# Editing a minibinder against a MobA-like NTP transferase domain

The binder covers a surface made largely of loops and strands on a MobA-like NTP transferase domain-containing protein from Actinomycetes. Acidic side chains lie there among hydrophobic patches and exposed backbone groups. The binder is an 88-residue minibinder that meets this surface with three helices.

Target sequence: MPLPPLDLGAIILAGGTAARMGGVDKASIELHGRTLLTHTLDAVIDAGEVVVLGDWVATDRPVTFTREDPHHGGPVAGLLTGLDAFARSPRLVVVLAVDMPNVSMASLARLRAAVAERDGAVLCDLSGRRQLAMVLRADRLRAVRPAYGEEHGMPLHRLLDGLDLVDVPALGAEARDIDSWADLRDLAGPD

Starting binder sequence: MRSDEELRRRILRTLYAEDDDEEMREVRRRYREFSKVLAVFVNQLISILQSLSGILSSETIKSLIRRLEELYDIIAFAVAQRLLEASR

The predicted pose of the binder on its target:
Amino acid sequence: MPLPPLDLGAIILAGGTAARMGGVDKASIELHGRTLLTHTLDAVIDAGEVVVLGDWVATDRPVTFTREDPHHGGPVAGLLTGLDAFARSPRLVVVLAVDMPNVSMASLARLRAAVAERDGAVLCDLSGRRQLAMVLRADRLRAVRPAYGEEHGMPLHRLLDGLDLVDVPALGAEARDIDSWADLRDLAGPD
Amino acid sequence: MRSDEELRRRILRTLYAEDDDEEMREVRRRYREFSKVLAVFVNQLISILQSLSGILSSETIKSLIRRLEELYDIIAFAVAQRLLEASR
Repeated sequence: MPLPPLDLGAIILAGGTAARMGGVDKASIELHGRTLLTHTLDAVIDAGEVVVLGDWVATDRPVTFTREDPHHGGPVAGLLTGLDAFARSPRLVVVLAVDMPNVSMASLARLRAAVAERDGAVLCDLSGRRQLAMVLRADRLRAVRPAYGEEHGMPLHRLLDGLDLVDVPALGAEARDIDSWADLRDLAGPD
Repeated sequence: MRSDEELRRRILRTLYAEDDDEEMREVRRRYREFSKVLAVFVNQLISILQSLSGILSSETIKSLIRRLEELYDIIAFAVAQRLLEASR
């Protein structure tokens, strides 16, 4: 008997290094005693399946770890690899990077509500720049999928241009990311 | 089924909320300690299944991983319910 469709899945792009922090693995950076990956997983607790694009690490819920092939294919290749890794086809998919630890369940609820009849919703910072924090209709994402092999090195905006997206302004520090030791100190607060 | 899954999501949203309820903070801490131990175990089994890609089909591996995730959810849900009931 086929399984019912999955209402919400999550793809977490955990690959990459923080060049301005000595090349460390961003997902393993700790804020308030918990890794950035763990903060991100908390935000997607509603997701029935989670796929993490990155190296295996201990987590506090089951996840599928995978990697785009070939490695370092960029966010589009990672996203599409994650989409293919779900055991159940999601209706909606959350796509998140790990470097915005203030993106929360409430943040994603706003994005989900904003999708309405469109193809998805994307978080935007104060300057209007789109962030790697979005909710997309999986069927629409599949419809704009590039031809085989073209996803490697493709800039994310090229994929998103094919989708009818709502820009959702960030509240408070939602769009604050960690790219430097100063950013980490700022988010951790005073000593 | 679908109502059970929605109830599970509501319970988990309560356990992962970041409000100032001091009483719930301890419940959340205990739940997270438990769920981490269980998740590490389940993720090791998932990793083993993924290493069998040369022997088992991708569809079989996904089916087995799904069953492991369902087992995790059943156990975690039962623990979450007991922790929330004990906090009343």

All structures here are computed, so read every effect on binding as a prediction and never as a measurement. Each step edits the binder and compares the result with the baseline, the best design up to that point.

## 1. R13->L and A17->L

With R13->L and A17->L, the binder's predicted hold on the target loosens sharply. In the starting design, R13 on helix 1 forms a salt bridge with target D46 and packs against D46 and M105. A17, in the following loop, only grazes M105.

The variant has no reliable pose, so its contacts are unknown. Leucine cannot pair with an aspartate, and it adds bulk at position 17. Either could matter, and both edits are dropped.

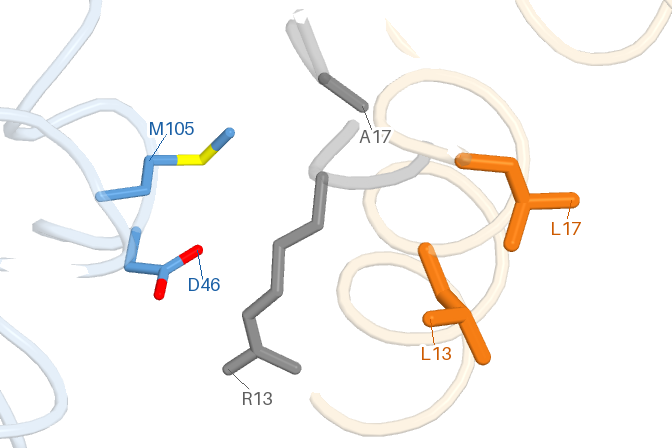
R13->L and A17->L near target D46 and M105, with the variant overlaid on the earlier pose, old side chains in gray, new ones in orange and target residues in blue. In every panel, a dashed line is a polar contact in that particular model; the text goes by what most predictions agree on, which may be fewer bonds.

## 2. L12->Q and Q50->E

As long as L12->Q and Q50->E are included, the binder is expected to fall far short of the baseline. L12 on helix 1 lightly touches target I45, while Q50 on helix 2 hydrogen bonds to the backbone of target F65.

No dependable pose emerges. Glutamine is a polar partner for isoleucine, and glutamate lacks the amide that lets Q50 donate a hydrogen bond. The two effects cannot be separated, and neither edit is kept.

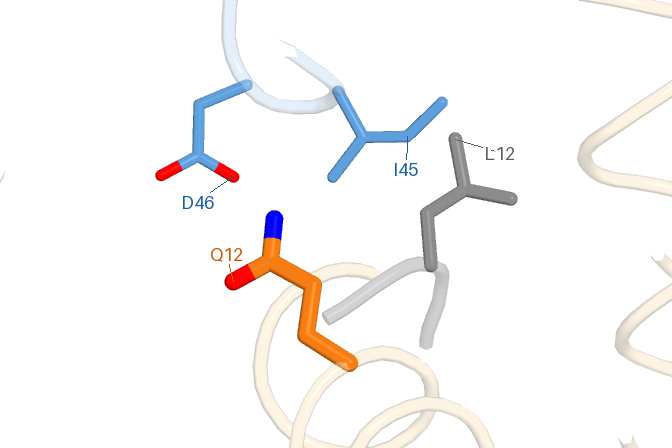
L12->Q beside target I45 and D46, with the variant superposed on the earlier pose.

## 3. A17->I

If A17->I were made, binding would probably be compromised, according to the model. The loop alanine just reaches target M105, and the isoleucine variant cannot be placed with confidence.

A larger hydrophobic group looks like a natural partner for methionine, but the branched side chain may crowd the site or strain the loop. This also suggests that the leucine at 17 could have contributed to the loss in step 1. A17 stays.

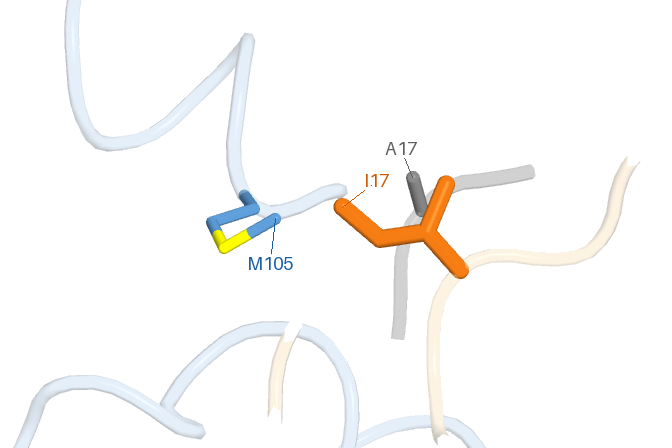
A17->I next to target M105.

## 4. R32->E

The R32->E variant shows a large loss in predicted binding relative to the baseline. R32 on helix 2 forms a salt bridge with target D42, although it also lies near the like-charged target R34.

Reversing the charge might suit R34, but it would set a carboxylate near D42. That repulsion is a plausible cause, though the variant gives no trustworthy pose to confirm it. The edit is discarded.

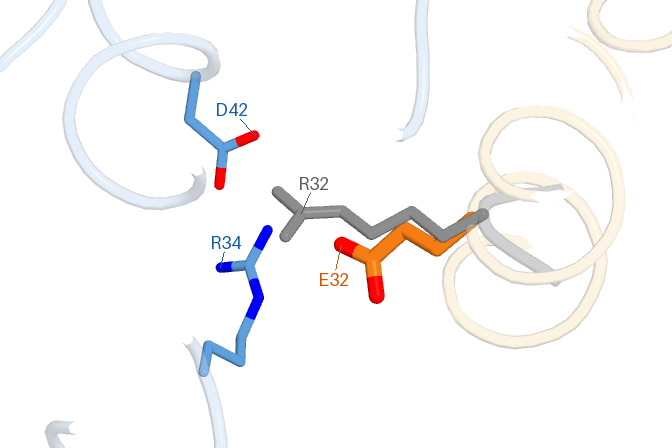
R32->E with target R34 and D42, the variant laid over the earlier pose.

## 5. K62->Y

K62->Y comes next, and predicted affinity worsens greatly. K62 on helix 3 hydrogen bonds to the backbone of target D84 and packs against A85 and A87.

Lysine's slim, flexible chain can lie along these small residues and still bring its amine to the backbone. A rigid ring probably cannot do both, although the variant's pose is too uncertain to tell. The baseline keeps K62.

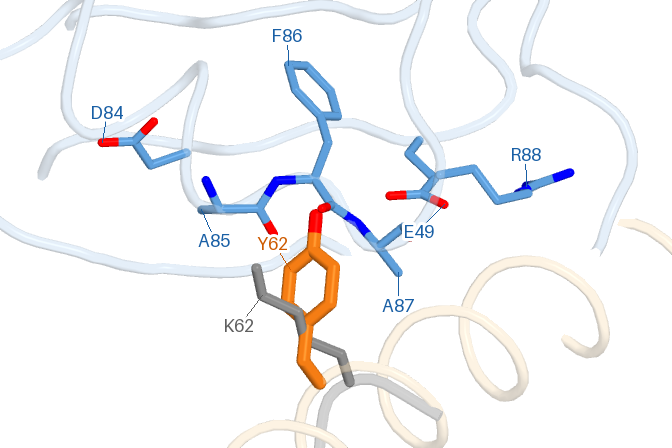
K62->Y near target E49 and the stretch from D84 to R88, with the variant superposed on the earlier pose.

## 6. A39->R and E69->D

Once A39->R and E69->D are introduced, the design becomes a much weaker binder in the model. A39 on helix 2 rests against target D60 and R61. E69 on helix 3 sits near the like-charged target E49.

There is no convincing pose for the variant. Arginine may be too large for the space alanine occupies, while aspartate retains the negative charge at 69 and is less favorable in a helix. Both edits are set aside, with the cause unresolved.

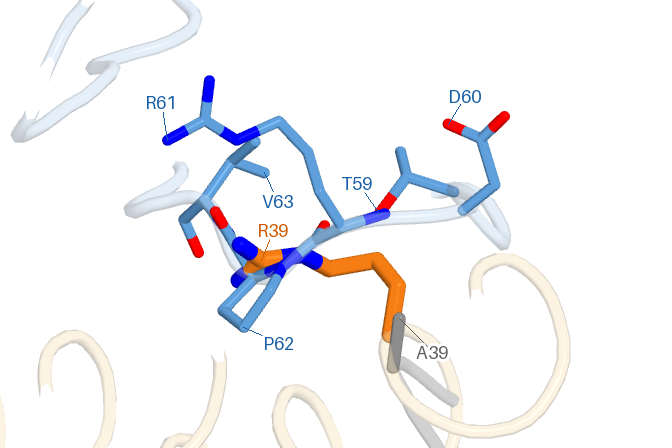
A39->R against target T59 through V63, with the variant overlaid on the earlier pose.

## 7. A39->T and K62->I

With A39->T and K62->I, the predicted grip on the target loosens. Again the variant cannot be positioned reliably.

Threonine adds a branch where binder A39 meets target D60 and R61, and isoleucine cannot supply K62's hydrogen bond to the target D84 backbone. This fits a preference for the original residues, though position 39 is never changed alone. The starting design remains the baseline.

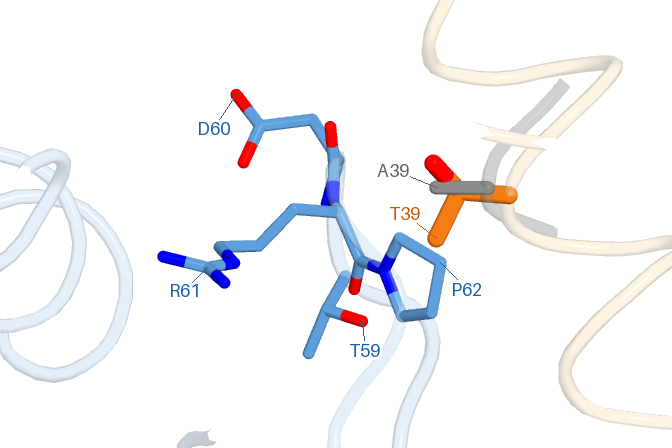
A39->T beside target T59, D60, R61 and P62.

## 8. F41->R

As long as F41->R is included, the binder is predicted to outbind the baseline. Neither phenylalanine nor arginine at this helix 2 position makes a lasting contact with the target.

The only new feature is that binder R9 comes near the like-charged target R112, so the contacts do not explain the gain. An effect on the binder's own fold or overall charge is possible. R41 enters the baseline.

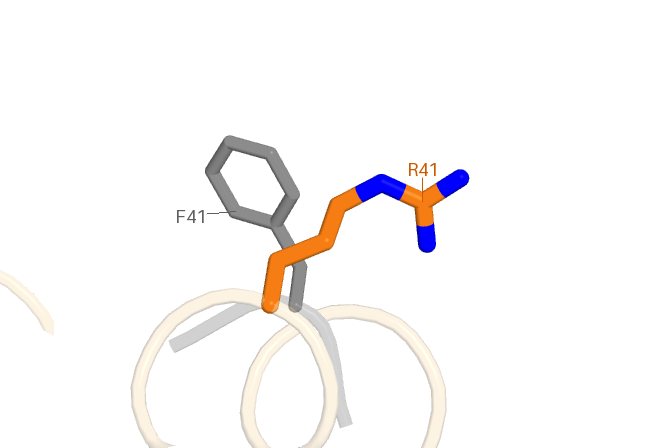
F41->R, with no target residue near enough to be drawn.

## 9. I65->K and Y72->F

Making I65->K and Y72->F together is expected to improve binding. Both sit on helix 3. I65 only brushes target T64, whereas K65 forms a salt bridge with E49, hydrogen bonds to T64 and the A85 backbone, and packs against A87.

Y72 hydrogen bonds to the target D60 backbone and lies against P62. F72 gives up that bond and packs against R61 and P62. Elsewhere, binder E69 gains contact with P62, binder N43 leaves target W56, and binder R9 moves away from target R112.

Lysine seems well matched to its acidic, polar surroundings, but neither edit can be credited alone. Both are carried forward.

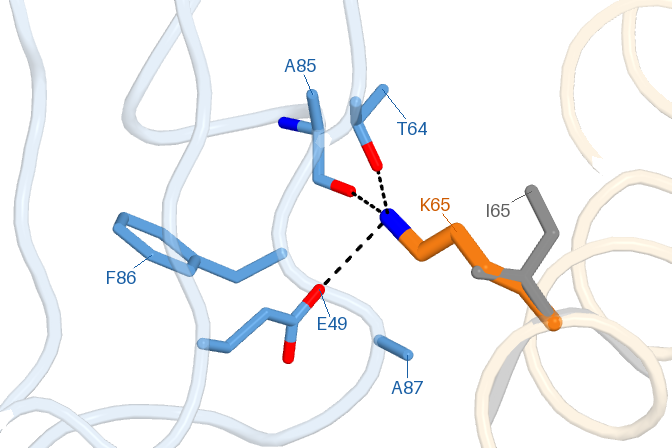
I65->K among target E49, T64, A85, F86 and A87.

## 10. E69->I

The E69->I variant shows a large gain in predicted binding over the baseline. E69 touches target P62 but holds a negative charge near target E49. I69 instead packs against E49.

The likely benefit is that repulsion gives way to close contact, since a glutamate's carbon chain can support a hydrophobic neighbor. Elsewhere, binder R13 gains packing with target M105 and binder N43 with target V63, while binder R66 is no longer in a like-charge pairing with target R88. I69 joins the baseline.

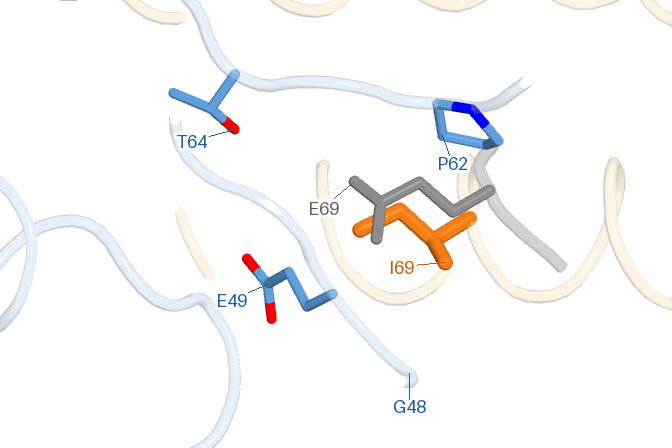
E69->I with target G48, E49, P62 and T64.

## 11. L12->W

After L12->W, predicted affinity is maintained. In the current baseline, binder L12 packs against target I45, while the tryptophan only skims it.

The position appears to tolerate a large hydrophobic residue without gaining anything from the extra surface. L12 is retained.

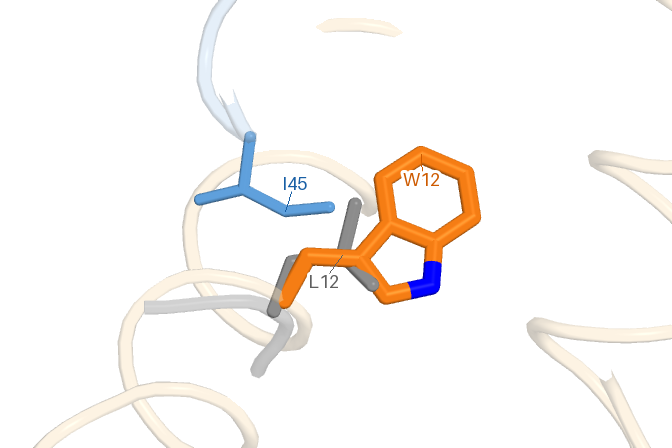
L12->W next to target I45.

## 12. F72->Y

Once F72->Y is introduced, the modeled binder is neither tighter nor weaker. The returning tyrosine regains its hydrogen bond to the target D60 backbone and still packs against P62, but loses phenylalanine's contact with R61.

Both residues put an aromatic ring against the proline, which is probably the useful feature. The hydroxyl seems optional, and F72 stays.

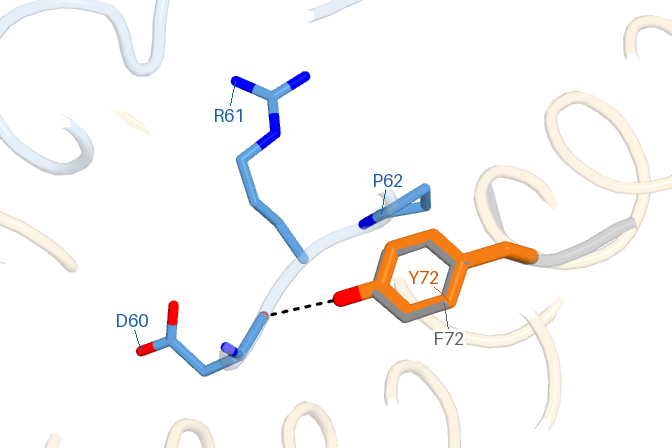
F72->Y beside target D60, R61 and P62.

## 13. R32->V

With R32->V, the predicted hold on the target is essentially unchanged. Binder R32 now forms salt bridges with target D42 and D60 while remaining near R34. Valine makes only a glancing contact with D60, and the bridge from binder K65 to target E49 also disappears.

Losing arginine's attractions may be offset by losing its repulsion from R34. The result suggests that the trouble in step 4 was the added negative charge, although the baselines differ. R32 is kept.

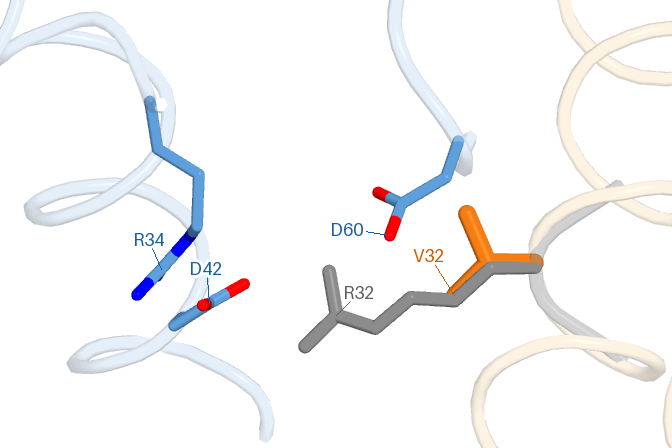
R32->V with target R34, D42 and D60.

## 14. R13->H and V40->M

With R13->H and V40->M in place, the binder is expected to track the baseline closely. H13 replaces the salt bridge to target D46 with a hydrogen bond and still packs against D46 and M105.

On helix 2, V40 packs against target W56 and A58, whereas M40 finds no stable contact. Binder N43 also loses its packing with target V63. Histidine seems able to cover much of arginine's role, though the edits could mask each other. Neither is adopted.

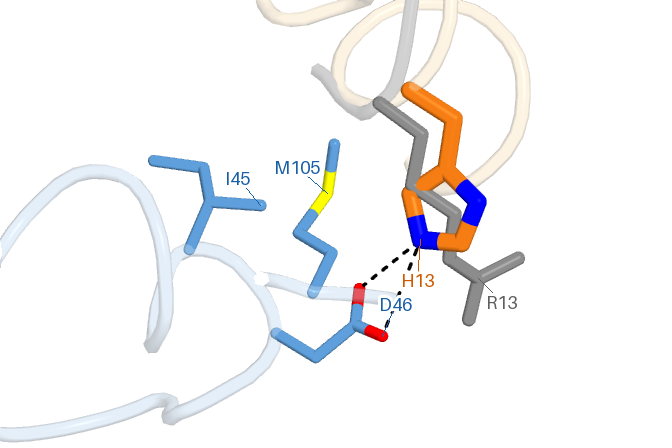
R13->H near target I45, D46 and M105.

## 15. D4->E and E18->L

If D4->E and E18->L were made, predicted binding would suffer. Position 4 on helix 1 has no consistent target contact with either acid. E18, in the binder's loop, forms a salt bridge with target R34, while L18 has no steady partner.

Binder V40 also loses contact with target A58. The missing salt bridge is the more likely cause, but the pair does not isolate it. Both edits are dropped.

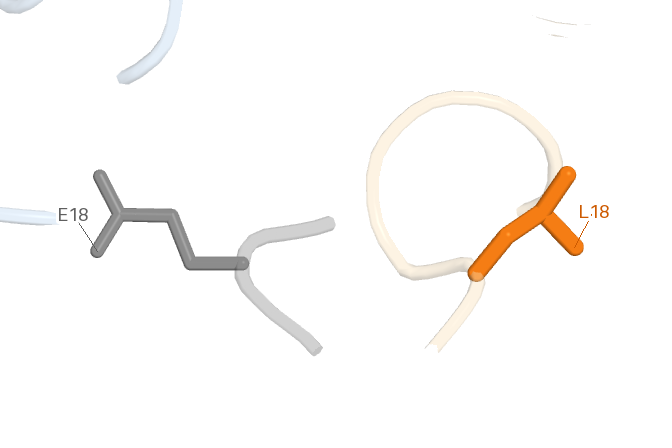
E18->L, with the old binder laid onto the new pose and no target residue close enough to be drawn.

## 16. R66->N

The R66->N variant is on a par with the baseline in predicted binding. R66 on helix 3 packs against target R88. Asparagine keeps that contact and also touches target L3.

Neither a long side chain nor a positive charge appears necessary here. With no gain from the edit, R66 remains.

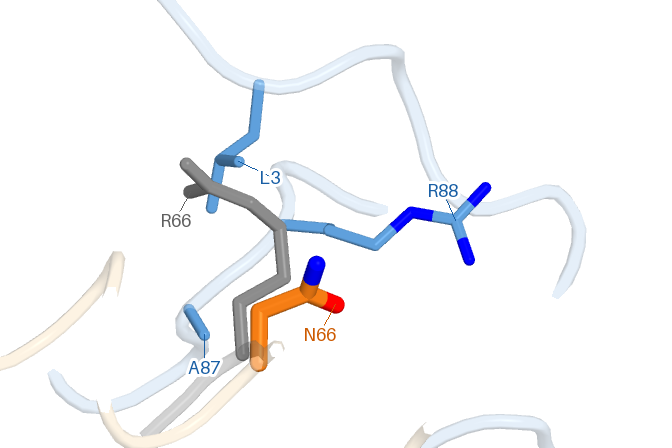
R66->N among target L3, A87 and R88.

## 17. Y16->R and K36->S

Following Y16->R and K36->S, predicted affinity worsens. Y16 on helix 1 packs against target D42, I45 and D60 and hydrogen bonds to D60. R16 forms a salt bridge with D42 and still touches I45, but no longer reaches D60. On helix 2, S36 contacts D60 as K36 does.

Binder R13 also loses its packing with target D46 and M105, and binder V40 with target A58. The new salt bridge apparently cannot offset the thinner packing, and removing lysine's charge near D60 may contribute. Neither edit is carried forward.

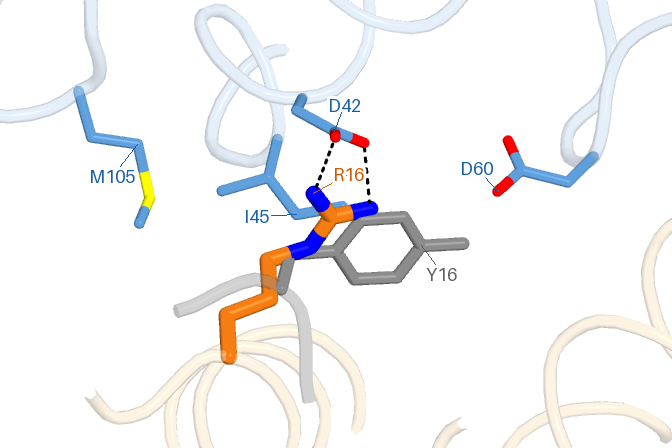
Y16->R with target D42, I45, D60 and M105.

## 18. K65->I

Once K65->I is introduced, the design is predicted to bind about as well as the baseline. Isoleucine still packs against target A87 but gives up the salt bridge to E49 and the hydrogen bonds to T64 and the A85 backbone.

Each edit from step 9 thus proves individually reversible with I69 present. Perhaps lysine matters more while binder E69 is near target E49, but that is an inference. K65 stays.

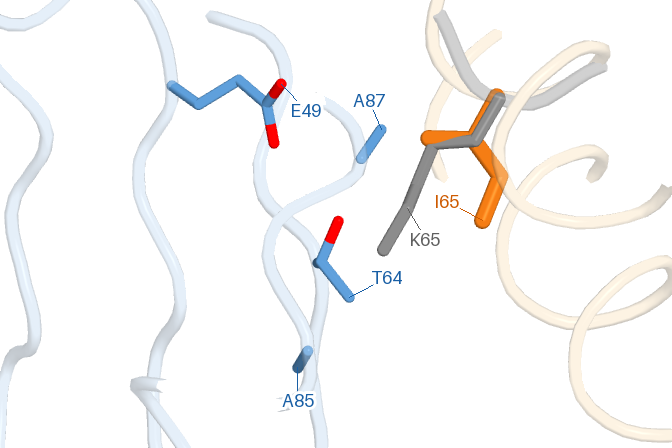
K65->I near target E49, T64, A85 and A87.

## The resulting design

The best design is the baseline set in step 10, carrying F41->R, I65->K, Y72->F and E69->I. It is predicted to bind far better than the starting design, and its interface is modeled with confidence.

Final binder sequence: MRSDEELRRRILRTLYAEDDDEEMREVRRRYREFSKVLAVRVNQLISILQSLSGILSSETIKSLKRRLIELFDIIAFAVAQRLLEASR

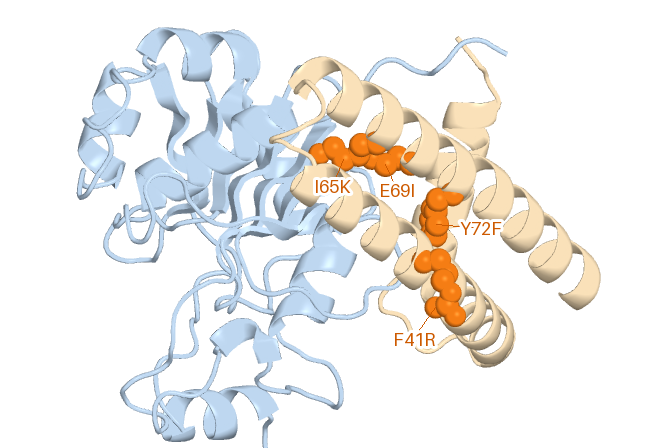
The whole final complex, with the target in pale blue, the binder in pale orange and the side chains that differ from the start as orange spheres.

## What this target wants from a binder

The predictions most clearly favor an uncharged, hydrophobic residue at binder position 69, against target E49. On the same helix, they favor lysine at 62 for the target D84 backbone and accept either phenylalanine or tyrosine at 72 against target P62. Positions 65 and 66 allow more choice.

Binder helix 2 follows the target's D60 loop and the adjoining strand. The best model has a small A39 there, with S35, N43 and Q50 hydrogen bonding to target backbone and V42 and I46 packing against target P62 and T64. These positions are either unedited or changed only in pairs, so their individual importance is uncertain. Arginine at 41 is favored for reasons the contacts do not reveal.

On binder helix 1 and its loop, the predictions favor a hydrophobic residue at 12 for target I45, a hydrogen bond donor at 13 for target D46, tyrosine at 16, alanine at 17 and an acid at 18 for target R34. Much of this also rests on paired edits.

They disfavor negative charge facing target D42 or E49, extra bulk at binder position 17 and probably 39, and a rigid ring at 62. An added salt bridge does not guarantee better predicted binding, and the largest gain comes from replacing a like charge with a side chain that packs.